# Side-chain replacements in a minibinder against 6-carboxy-5,6,7,8-tetrahydropterin synthase

The binder covered a surface of 6-carboxy-5,6,7,8-tetrahydropterin synthase, from Pseudomonadota, made up of an exposed strand edge, a neighbouring strand and the loops beside them. Alanines and histidines lay within this patch, along with both acidic and basic side chains.

Target sequence: MFELSQTFAFDAAHTLKRQVSPEEAAGSRRIHGHTYTAEVIVRGERQADSGMVVDLAELRAVIAGIRNQLDHHFLDEVAGLGAPTLENLCVFIHERARQQIPQVSAVVVSRAAGDRCEYRPGPDHGAAA

Starting minibinder, 65 residues: FDFEIYKEGGYVTLILEIGDRTIIIRIPISPDIDPEREMRRLLREVEGVPDDIIDFIIKVLRKLL

The predicted pose of the binder on its target:
């Protein structure tokens, strides 16, 4: 059983000024932007013919598609993300990566400030939720 | 990088943290000043800010305005 991973970075912003929460209303005229780092982790056995768990070129292509949905976007406007939290970013990335690569087992998202979230659902949780 | 951008007190303020530097840019809100052009001009004077980051900050500034 092997684990492989690839990381990618994206820059994104979120705005609170047009939201209705009391905390967001107090900061409603502010927009925050961050560099995020994501790690997509795959787990499995080597395939007999290739010796690979997954084709890393395929994993990179899937990651690039996900990155394009996040990079230079306002996260509060990204369809399917919900609130622009590290937790929701993890779930968002995991669901989309797993749709194409079933061996995706975990996602980690962090920000330059050092905040970090790891999402490692059980074997049956990923795409079925 | 990290940044925060807001309107307050007759100014647009950008606080940009890149590498070990904190850069603060304030632009008066005035009909005589194009805030996007002025922000881009000032950001281009800052060493080490990539053009794609400048473009993203301008995109965010549009949302604020």
């Amino acid at each position: 059983m092997f684990e492989l991973s690839q990381t990618f970075a994206f820059d994104a912003a979120h705005t609170l000024k047009r939201q209705v929460s009391p905390e967001e209303a107090a900061g409603s005229r502010r927009i925050h932007g961050h560099t995020y780092t994501a790690e997509v982790i795959v787990r499995g056995e080597r395939q007999a013919d290739s010796g690979m768990v997954v084709d890393l070129a395929e994993l990179r292509a899937v990651i690039a598609g996900i990155r394009n949905q996040l990079d230079h976007h306002f996260l509060d406007e990204v369809a399917g993300l919900g609130a622009p939290t590290l937790e929701n970013l993890c779930v968002f990335i995991h669901e989309r990566a797993r749709q194409q690569i079933p061996q995706v087992s975990a996602v980690v998202v962090s920000r330059a400030a050092g905040d970090r979230c790891e999402y490692r659902p059980g074997p049956d949780h990923g795409a079925a939720a | 990088f990290d940044f925060e951008i807001y309107k307050e007190g007759g100014y647009v303020t950008l606080i940009l943290e890149i590498g070990d530097r904190t850069i603060i840019i304030r632009i008066p809100i005035s009909p005589d000043i194009d805030p996007e052009r002025e922000m881009r001009r000032l950001l281009r004077e800052v060493e080490g800010v990539p053009d794609d980051i400048i473009d993203f900050i301008i995109k965010v500034l549009r949302k604020l305005l």

All structures and binding outcomes described here were computational predictions, and none was measured.

In the starting model, the binder's first strand paired with the target's strand edge through backbone hydrogen bonds to target Ile31, Gly33 and Thr35. Its second helix lay across target Asp11, Ala12, Ala13, His72 and Phe74 and reached target Glu77. Each variant was made from the template, meaning the best design up to that point.

## The strand edge and the surroundings of target Asp11

The first variant combined Tyr6→Phe with Asp52→Glu. Binder Tyr6 had rested against target Arg30, and binder Asp52, in the second helix, had sat near the like charge of target Asp11. The variant ranked level with the template and was not kept. Phe6 preserved the contact with Arg30, suggesting that the hydroxyl was dispensable. The longer Glu52 reached target His72 but lay near both target Asp11 and Asp71, so repulsion may have offset the added packing.

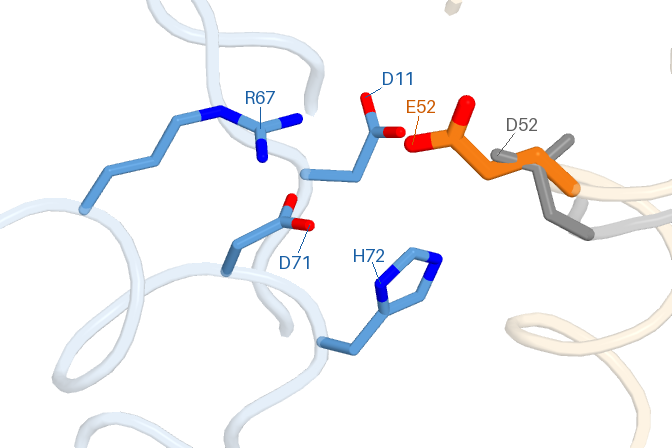
Asp52→Glu beside target Asp11, Arg67, Asp71 and His72, with the old side chain in gray, the new one in orange and target residues in blue. These views use one predicted model apiece and draw its polar contacts as dashes; some don't hold up in repeat predictions, and the text doesn't count them.

Glu4→Asn and Lys7→Tyr both altered the first strand. Binder Glu4 had lain against target Arg30 and His32, forming a salt bridge with the arginine, and binder Lys7 had made a backbone hydrogen bond to target Arg29. The modelled interaction was essentially unchanged, and the template stayed. Asn4 hydrogen-bonded to Arg30 and His32, which plausibly compensated for the salt bridge, while Tyr7 only grazed target Ser28 and Arg29.

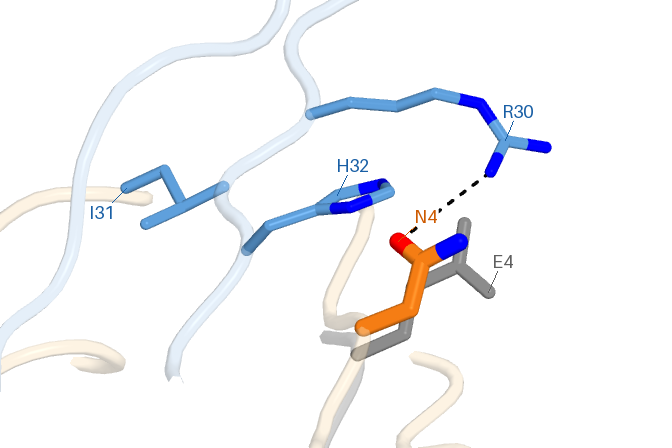
Glu4→Asn with target Arg30, Ile31 and His32.

The next variant carried Phe3→Lys and Ile53→Thr. Binder Phe3 had covered target Gly33 and paired with its backbone, whereas binder Ile53 had scarcely reached target Asp11. This variant underperformed in silico. Lys3 kept the backbone pairing and formed a salt bridge with Asp11, but binder Phe1 lost its contact with that residue, and Thr53 remained marginal. An exposed ion pair may have been a poor exchange for hydrophobic surface, although the two replacements were not tested apart.

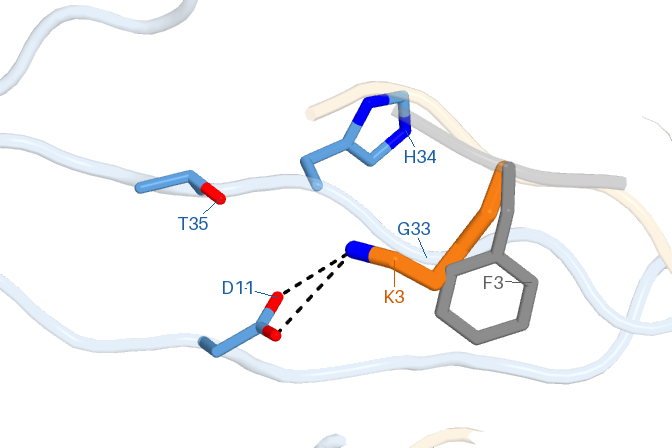
Phe3→Lys with target Asp11, Gly33, His34 and Thr35.

Asp2→Glu was then paired with Ile53→Asn. Binder Asp2 had hydrogen-bonded to target His34, and binder Ile53 had lain at the fringe of target Asp11. The variant came out ahead in the prediction and became the template. With an extra methylene group, Glu2 kept the hydrogen bond and also packed against target His34 and Ala112. Asn53 made little contact, but neighbouring binder Asp52 gained a hydrogen bond to target His72. The longer reach at position 2 was a plausible cause, though the change in the helix could also have contributed.

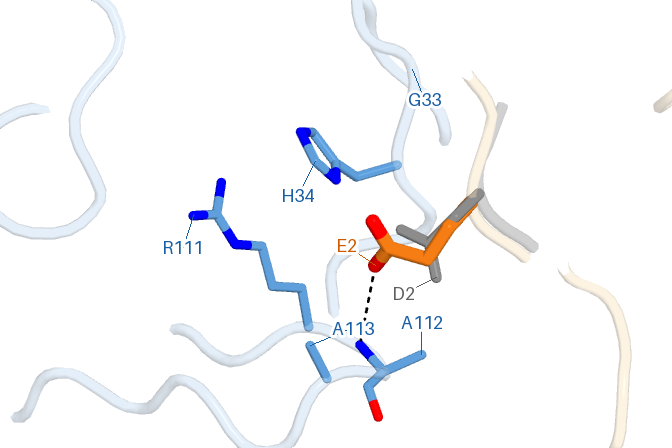
Asp2→Glu with target Gly33, His34, Arg111, Ala112 and Ala113.

## The helix face over target Ala13, His72 and Phe74

Tyr6→Trp, Lys7→Gln and Val60→Trp were introduced together. In the template, binder Tyr6 had contacted target Arg30, binder Lys7 had skimmed the target loop from Gly27 to Arg29, and binder Val60 had sat against target Ile31 and Phe74. The modelled interaction became much weaker. Trp6 and Gln7 behaved much like their predecessors, whereas Trp60 extended to target Ala13 and His73. Elsewhere, binder Phe1 lost its contact with target Asp11, and binder Asp52 its bond to target His72. The bulky indole at position 60 may have displaced the binder, but its effect was not isolated.

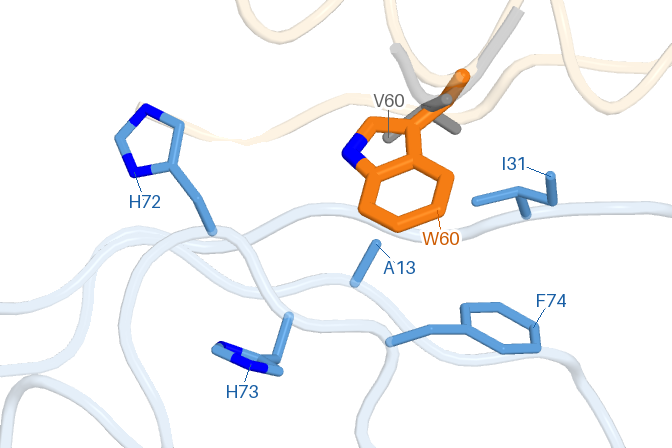
Val60→Trp with target Ala13, Ile31, His72, His73 and Phe74.

Another variant joined Glu4→Pro to Phe56→Tyr. Binder Glu4 had formed the salt bridge with target Arg30 and touched target His32, while binder Phe56 had lain over target Asp11, Ala12, Ala13 and His72. It ranked far below the template. Pro4 retained only the His32 contact, and Tyr56 added hydrogen bonds to the backbone of target Ala13 and His73. Proline fits poorly in a strand, and burying a hydroxyl carries a desolvation cost, so either replacement could have outweighed the new bonds.

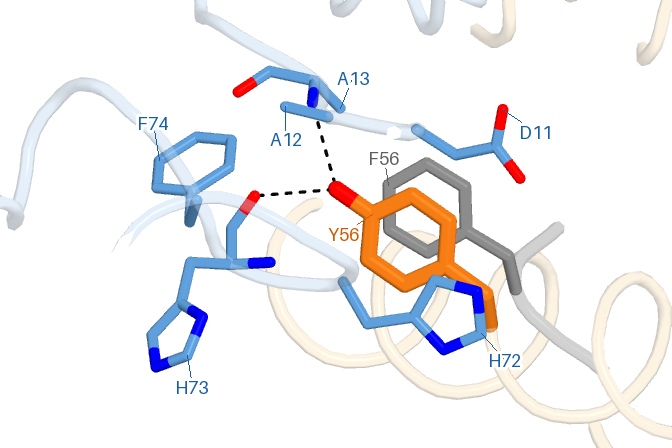
Phe56→Tyr with target Asp11, Ala12, Ala13, His72, His73 and Phe74.

Phe3→Asn was tested with Lys63→Trp. Binder Phe3 had covered target Gly33. Binder Lys63 had leaned on target Phe74, formed a salt bridge with target Glu77 and made a backbone hydrogen bond to target Arg29. The pair came out behind in the prediction. Asn3 held on to Gly33, but Trp63 kept only the Phe74 contact, and the salt bridge from binder Glu8 to target Arg30 also disappeared. The lost ion pairs, the lost ring at position 3, or both probably accounted for the decline.

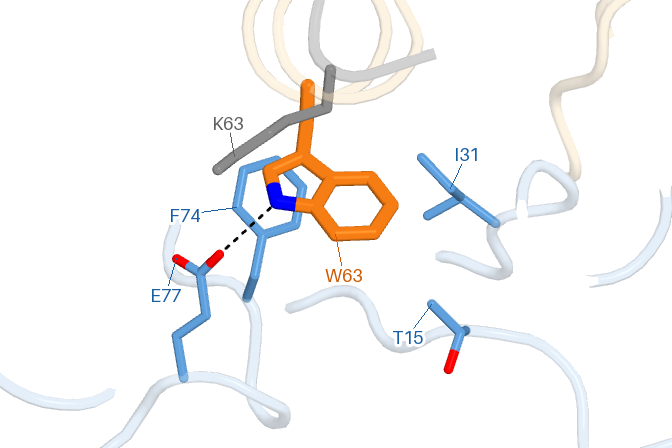
Lys63→Trp with target Thr15, Ile31, Phe74 and Glu77.

Lys7→Arg and Lys59→Arg followed. Binder Lys7 had only brushed target Gly27, Ser28 and Arg29, and binder Lys59 had hydrogen-bonded to the backbone of target His72. The variant outperformed the template in silico, and both replacements were carried forward. Arg7 remained peripheral and Arg59 made the same bond as the lysine, so their own contacts did not explain the gain. A small shift in seating may have done so, since binder Ile5 now packed against target Ile31, binder Phe56 reached target His73, and binder Asn53 took over from Asp52 in bonding to target His72.

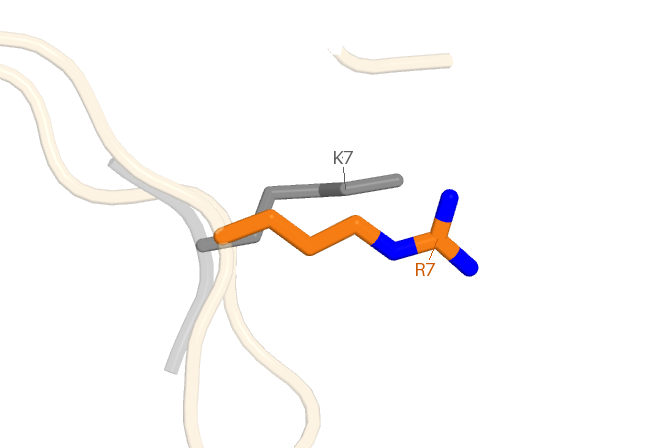
Lys7→Arg, with no target residue near enough to be drawn.

Phe1→Gln, Asp52→Ser and Phe56→Ser were made on this new template. Binder Phe1 had touched target Asp11 and made backbone hydrogen bonds with target Thr35, and binder Asp52 had rested on target His72. Binder Phe56 had spanned target Ala12, Ala13, His72 and His73. The variant ranked far worse. Gln1 kept the Thr35 bonds but left Asp11, and Ser52 still touched His72. Ser56 hydrogen-bonded to His72 but no longer reached the alanines or His73, and uncovering that surface was the likeliest cause.

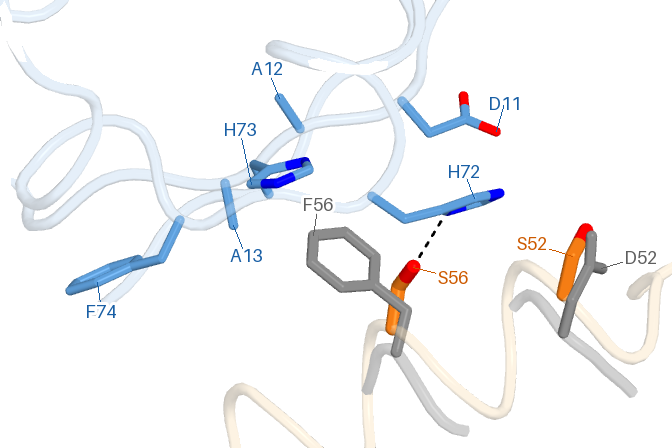
Phe56→Ser and Asp52→Ser with target Asp11, Ala12, Ala13, His72, His73 and Phe74.

The next variant combined Glu2→Asp, Phe56→Lys and Lys63→Thr. Binder Glu2 had engaged target His34 and Ala112, binder Phe56 the alanine and histidine patch, and binder Lys63 target Ile31, Phe74 and Glu77. It fell far behind in the prediction. The binder could not be placed reliably on the target, so no new contacts could be assigned. Shortening two contacting side chains while putting a charge over the alanines may have removed too much support at once.

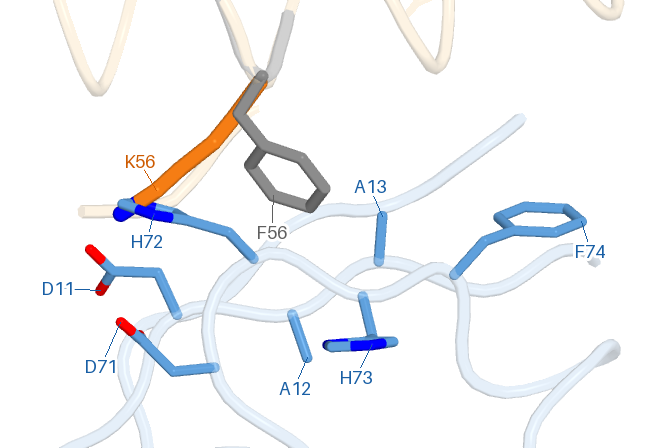
Phe56→Lys, laid onto the template's pose, with target Asp11, Ala12, Ala13, Asp71, His72, His73 and Phe74.

Glu2→Asp was also tried with Asn53→Arg and Phe56→Ile. Binder Asn53 had hydrogen-bonded to target His72, and binder Glu2 and Phe56 had made the contacts just described. In silico, this variant underperformed by a wide margin. Arg53 gained a salt bridge with target Asp11 and a hydrogen bond to target Thr35, but Asp2 kept only its bond to target His34, and Ile56 touched only target His72. Hydrophobicity alone seemed insufficient at position 56, where a branched side chain covered less than the flat ring had.

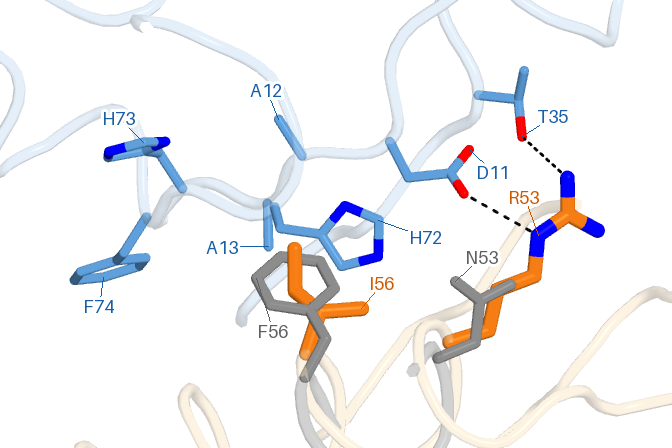
Phe56→Ile and Asn53→Arg with target Asp11, Ala12, Ala13, Thr35, His72, His73 and Phe74.

## The strand over target Gly33 and Arg30, and the scaffold behind it

Phe1→Pro, Phe3→Trp and Leu64→Val altered both ends of the chain. Binder Phe1 had contacted target Asp11 and Thr35, binder Phe3 target Gly33, and binder Leu64 target Arg29 and Ile31. The modelled interaction grew stronger, and the variant became the template. Trp3 kept its packing and backbone pairing with Gly33 and also reached target Ala13. Pro1 made only glancing contacts, but binder Glu2 picked up a hydrogen bond to the Thr35 backbone. Val64 retained Ile31, although binder Ile5 no longer packed against it. Because glycine and alanine leave room above them, the larger indole was a reasonable, though unproven, source of the gain.

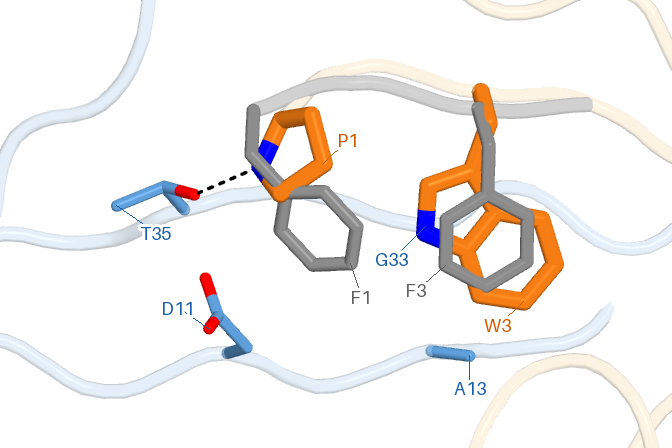
Phe3→Trp and Phe1→Pro with target Asp11, Ala13, Gly33 and Thr35.

Tyr6→Phe was next combined with Leu42→Arg. Binder Tyr6 had lain against target Arg30, while binder Leu42, in the first helix, had made no persistent contact with the target. The ranking hardly moved, and the template was retained. Phe6 still met Arg30 and Arg42 found no lasting partner, which probably left the interface as it was.

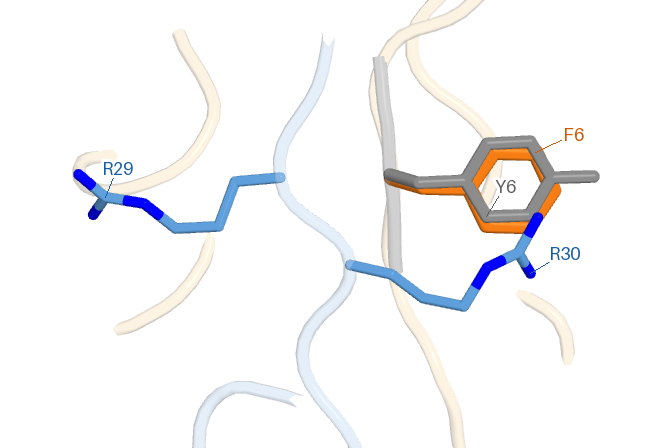
Tyr6→Phe with target Arg29 and Arg30.

Arg40→Thr and Glu45→Gln replaced two residues of the binder's first helix, neither of which had steadily touched the target. This variant came out about even in the prediction and was set aside. Thr40 and Gln45 also stayed off the interface, so the charges they replaced appeared to matter little to the modelled binding.

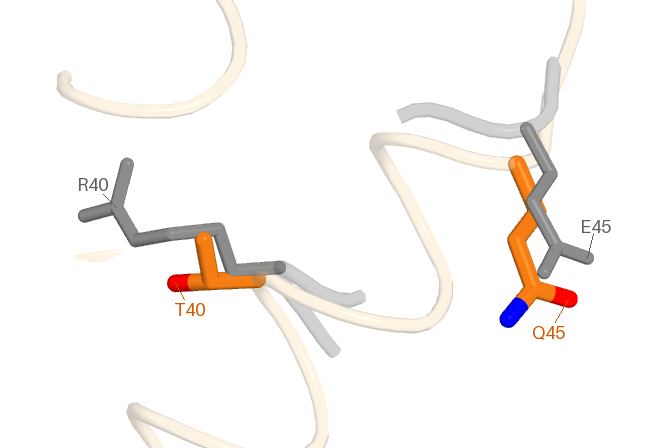
Arg40→Thr and Glu45→Gln, with no target residue near enough to be drawn.

Another variant carried Tyr6→Phe, Ile23→Val and Ile24→Thr. Binder Tyr6 had contacted target Arg30, and the two isoleucines, in the binder's third strand, had lacked stable target contacts. It performed on a par with the template in silico and was not adopted. The ring at position 6 stayed on Arg30, and the smaller Val23 and Thr24 remained outside the interface, where they were apparently tolerated.

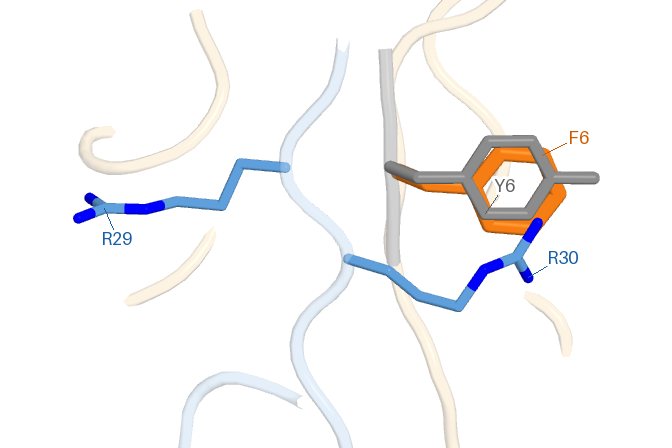
Tyr6→Phe beside target Arg29 and Arg30.

Tyr6→Phe was also made with Tyr11→Glu and Ile29→Leu. Binder Tyr11, in the second strand, and binder Ile29, in a loop, had held no consistent target contact, unlike binder Tyr6 on target Arg30. The variant ranked about the same, leaving the template in place. Of the new residues only Phe6 engaged the target, again at Arg30, which was probably why the added charge made little difference.

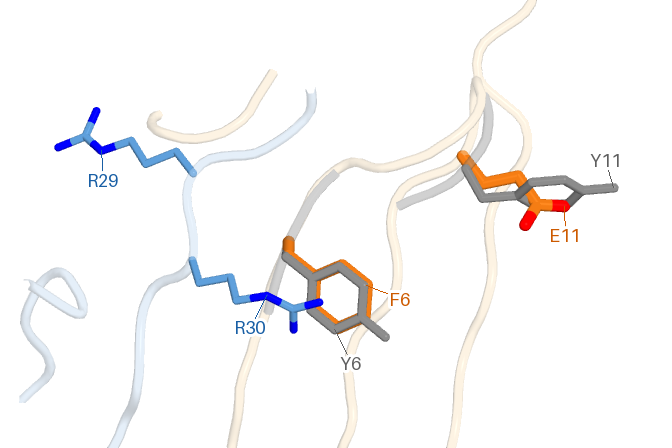
Tyr6→Phe and Tyr11→Glu with target Arg29 and Arg30.

Tyr6→Phe, Ile27→Val and Glu45→Gln were then tested together. Binder Tyr6 had rested on target Arg30, whereas binder Ile27, in the third strand, and binder Glu45 had no regular partner on the target. The modelled interaction was about as strong as before, and the template stood. Phe6 reproduced the tyrosine's packing while Val27 and Gln45 stayed uninvolved, consistent with an undisturbed interface.

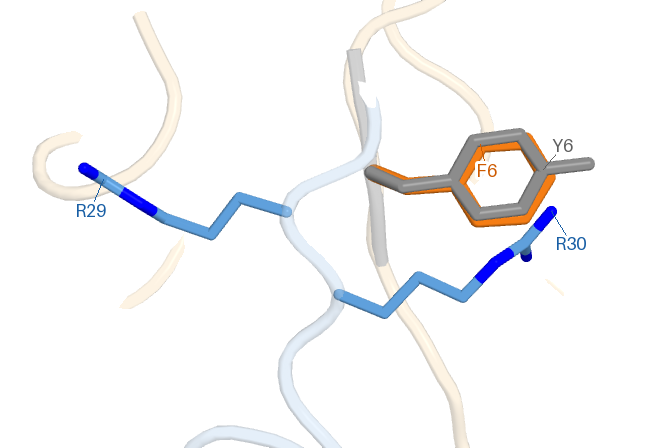
Tyr6→Phe shown against target Arg29 and Arg30.

## The interface as a whole

The best design carried Phe1→Pro, Asp2→Glu, Phe3→Trp, Lys7→Arg, Ile53→Asn, Lys59→Arg and Leu64→Val. It ranked far higher than the starting design, and its interface was predicted with confidence.

Final sequence: PEWEIYREGGYVTLILEIGDRTIIIRIPISPDIDPEREMRRLLREVEGVPDDNIDFIIRVLRKVL

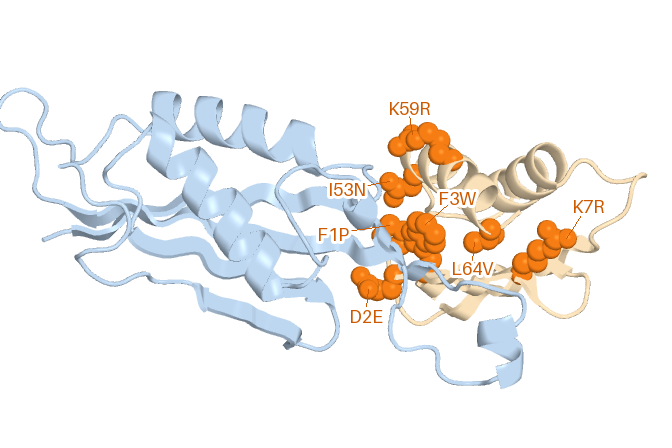
The whole final complex, with the target in pale blue, the binder in pale orange and the side chains that differ from the start as orange spheres.

The predictions favored a binder strand paired with the backbone of target Ile31 and Gly33. Along it, the preferred design had glutamate at position 2, long enough to reach target His34 and Ala112, and a large aromatic residue at position 3 over target Gly33 and Ala13. Target Arg30 was met by glutamates at binder positions 4 and 8 and a ring at position 6, with asparagine tolerated at 4 and phenylalanine at 6.

On the binder's helix, the predictions favored phenylalanine at position 56, over target Ala12, Ala13, His72 and His73. Every variant that replaced it ranked far lower, although each also carried other replacements. Around it, the best design placed hydrogen-bonding side chains at positions 53 and 59 for target His72, compact hydrophobic ones at 60 and 64 for target Ile31, and lysine at 63 to lie along target Phe74 and pair with target Glu77.

The predictions disfavored variants with proline at binder position 4, tryptophan at 60 or 63, or a polar side chain in place of the ring at 3. New salt bridges to target Asp11 did not rescue variants that had given up an aromatic residue, and the scaffold replacements tried away from the interface brought no predicted gain.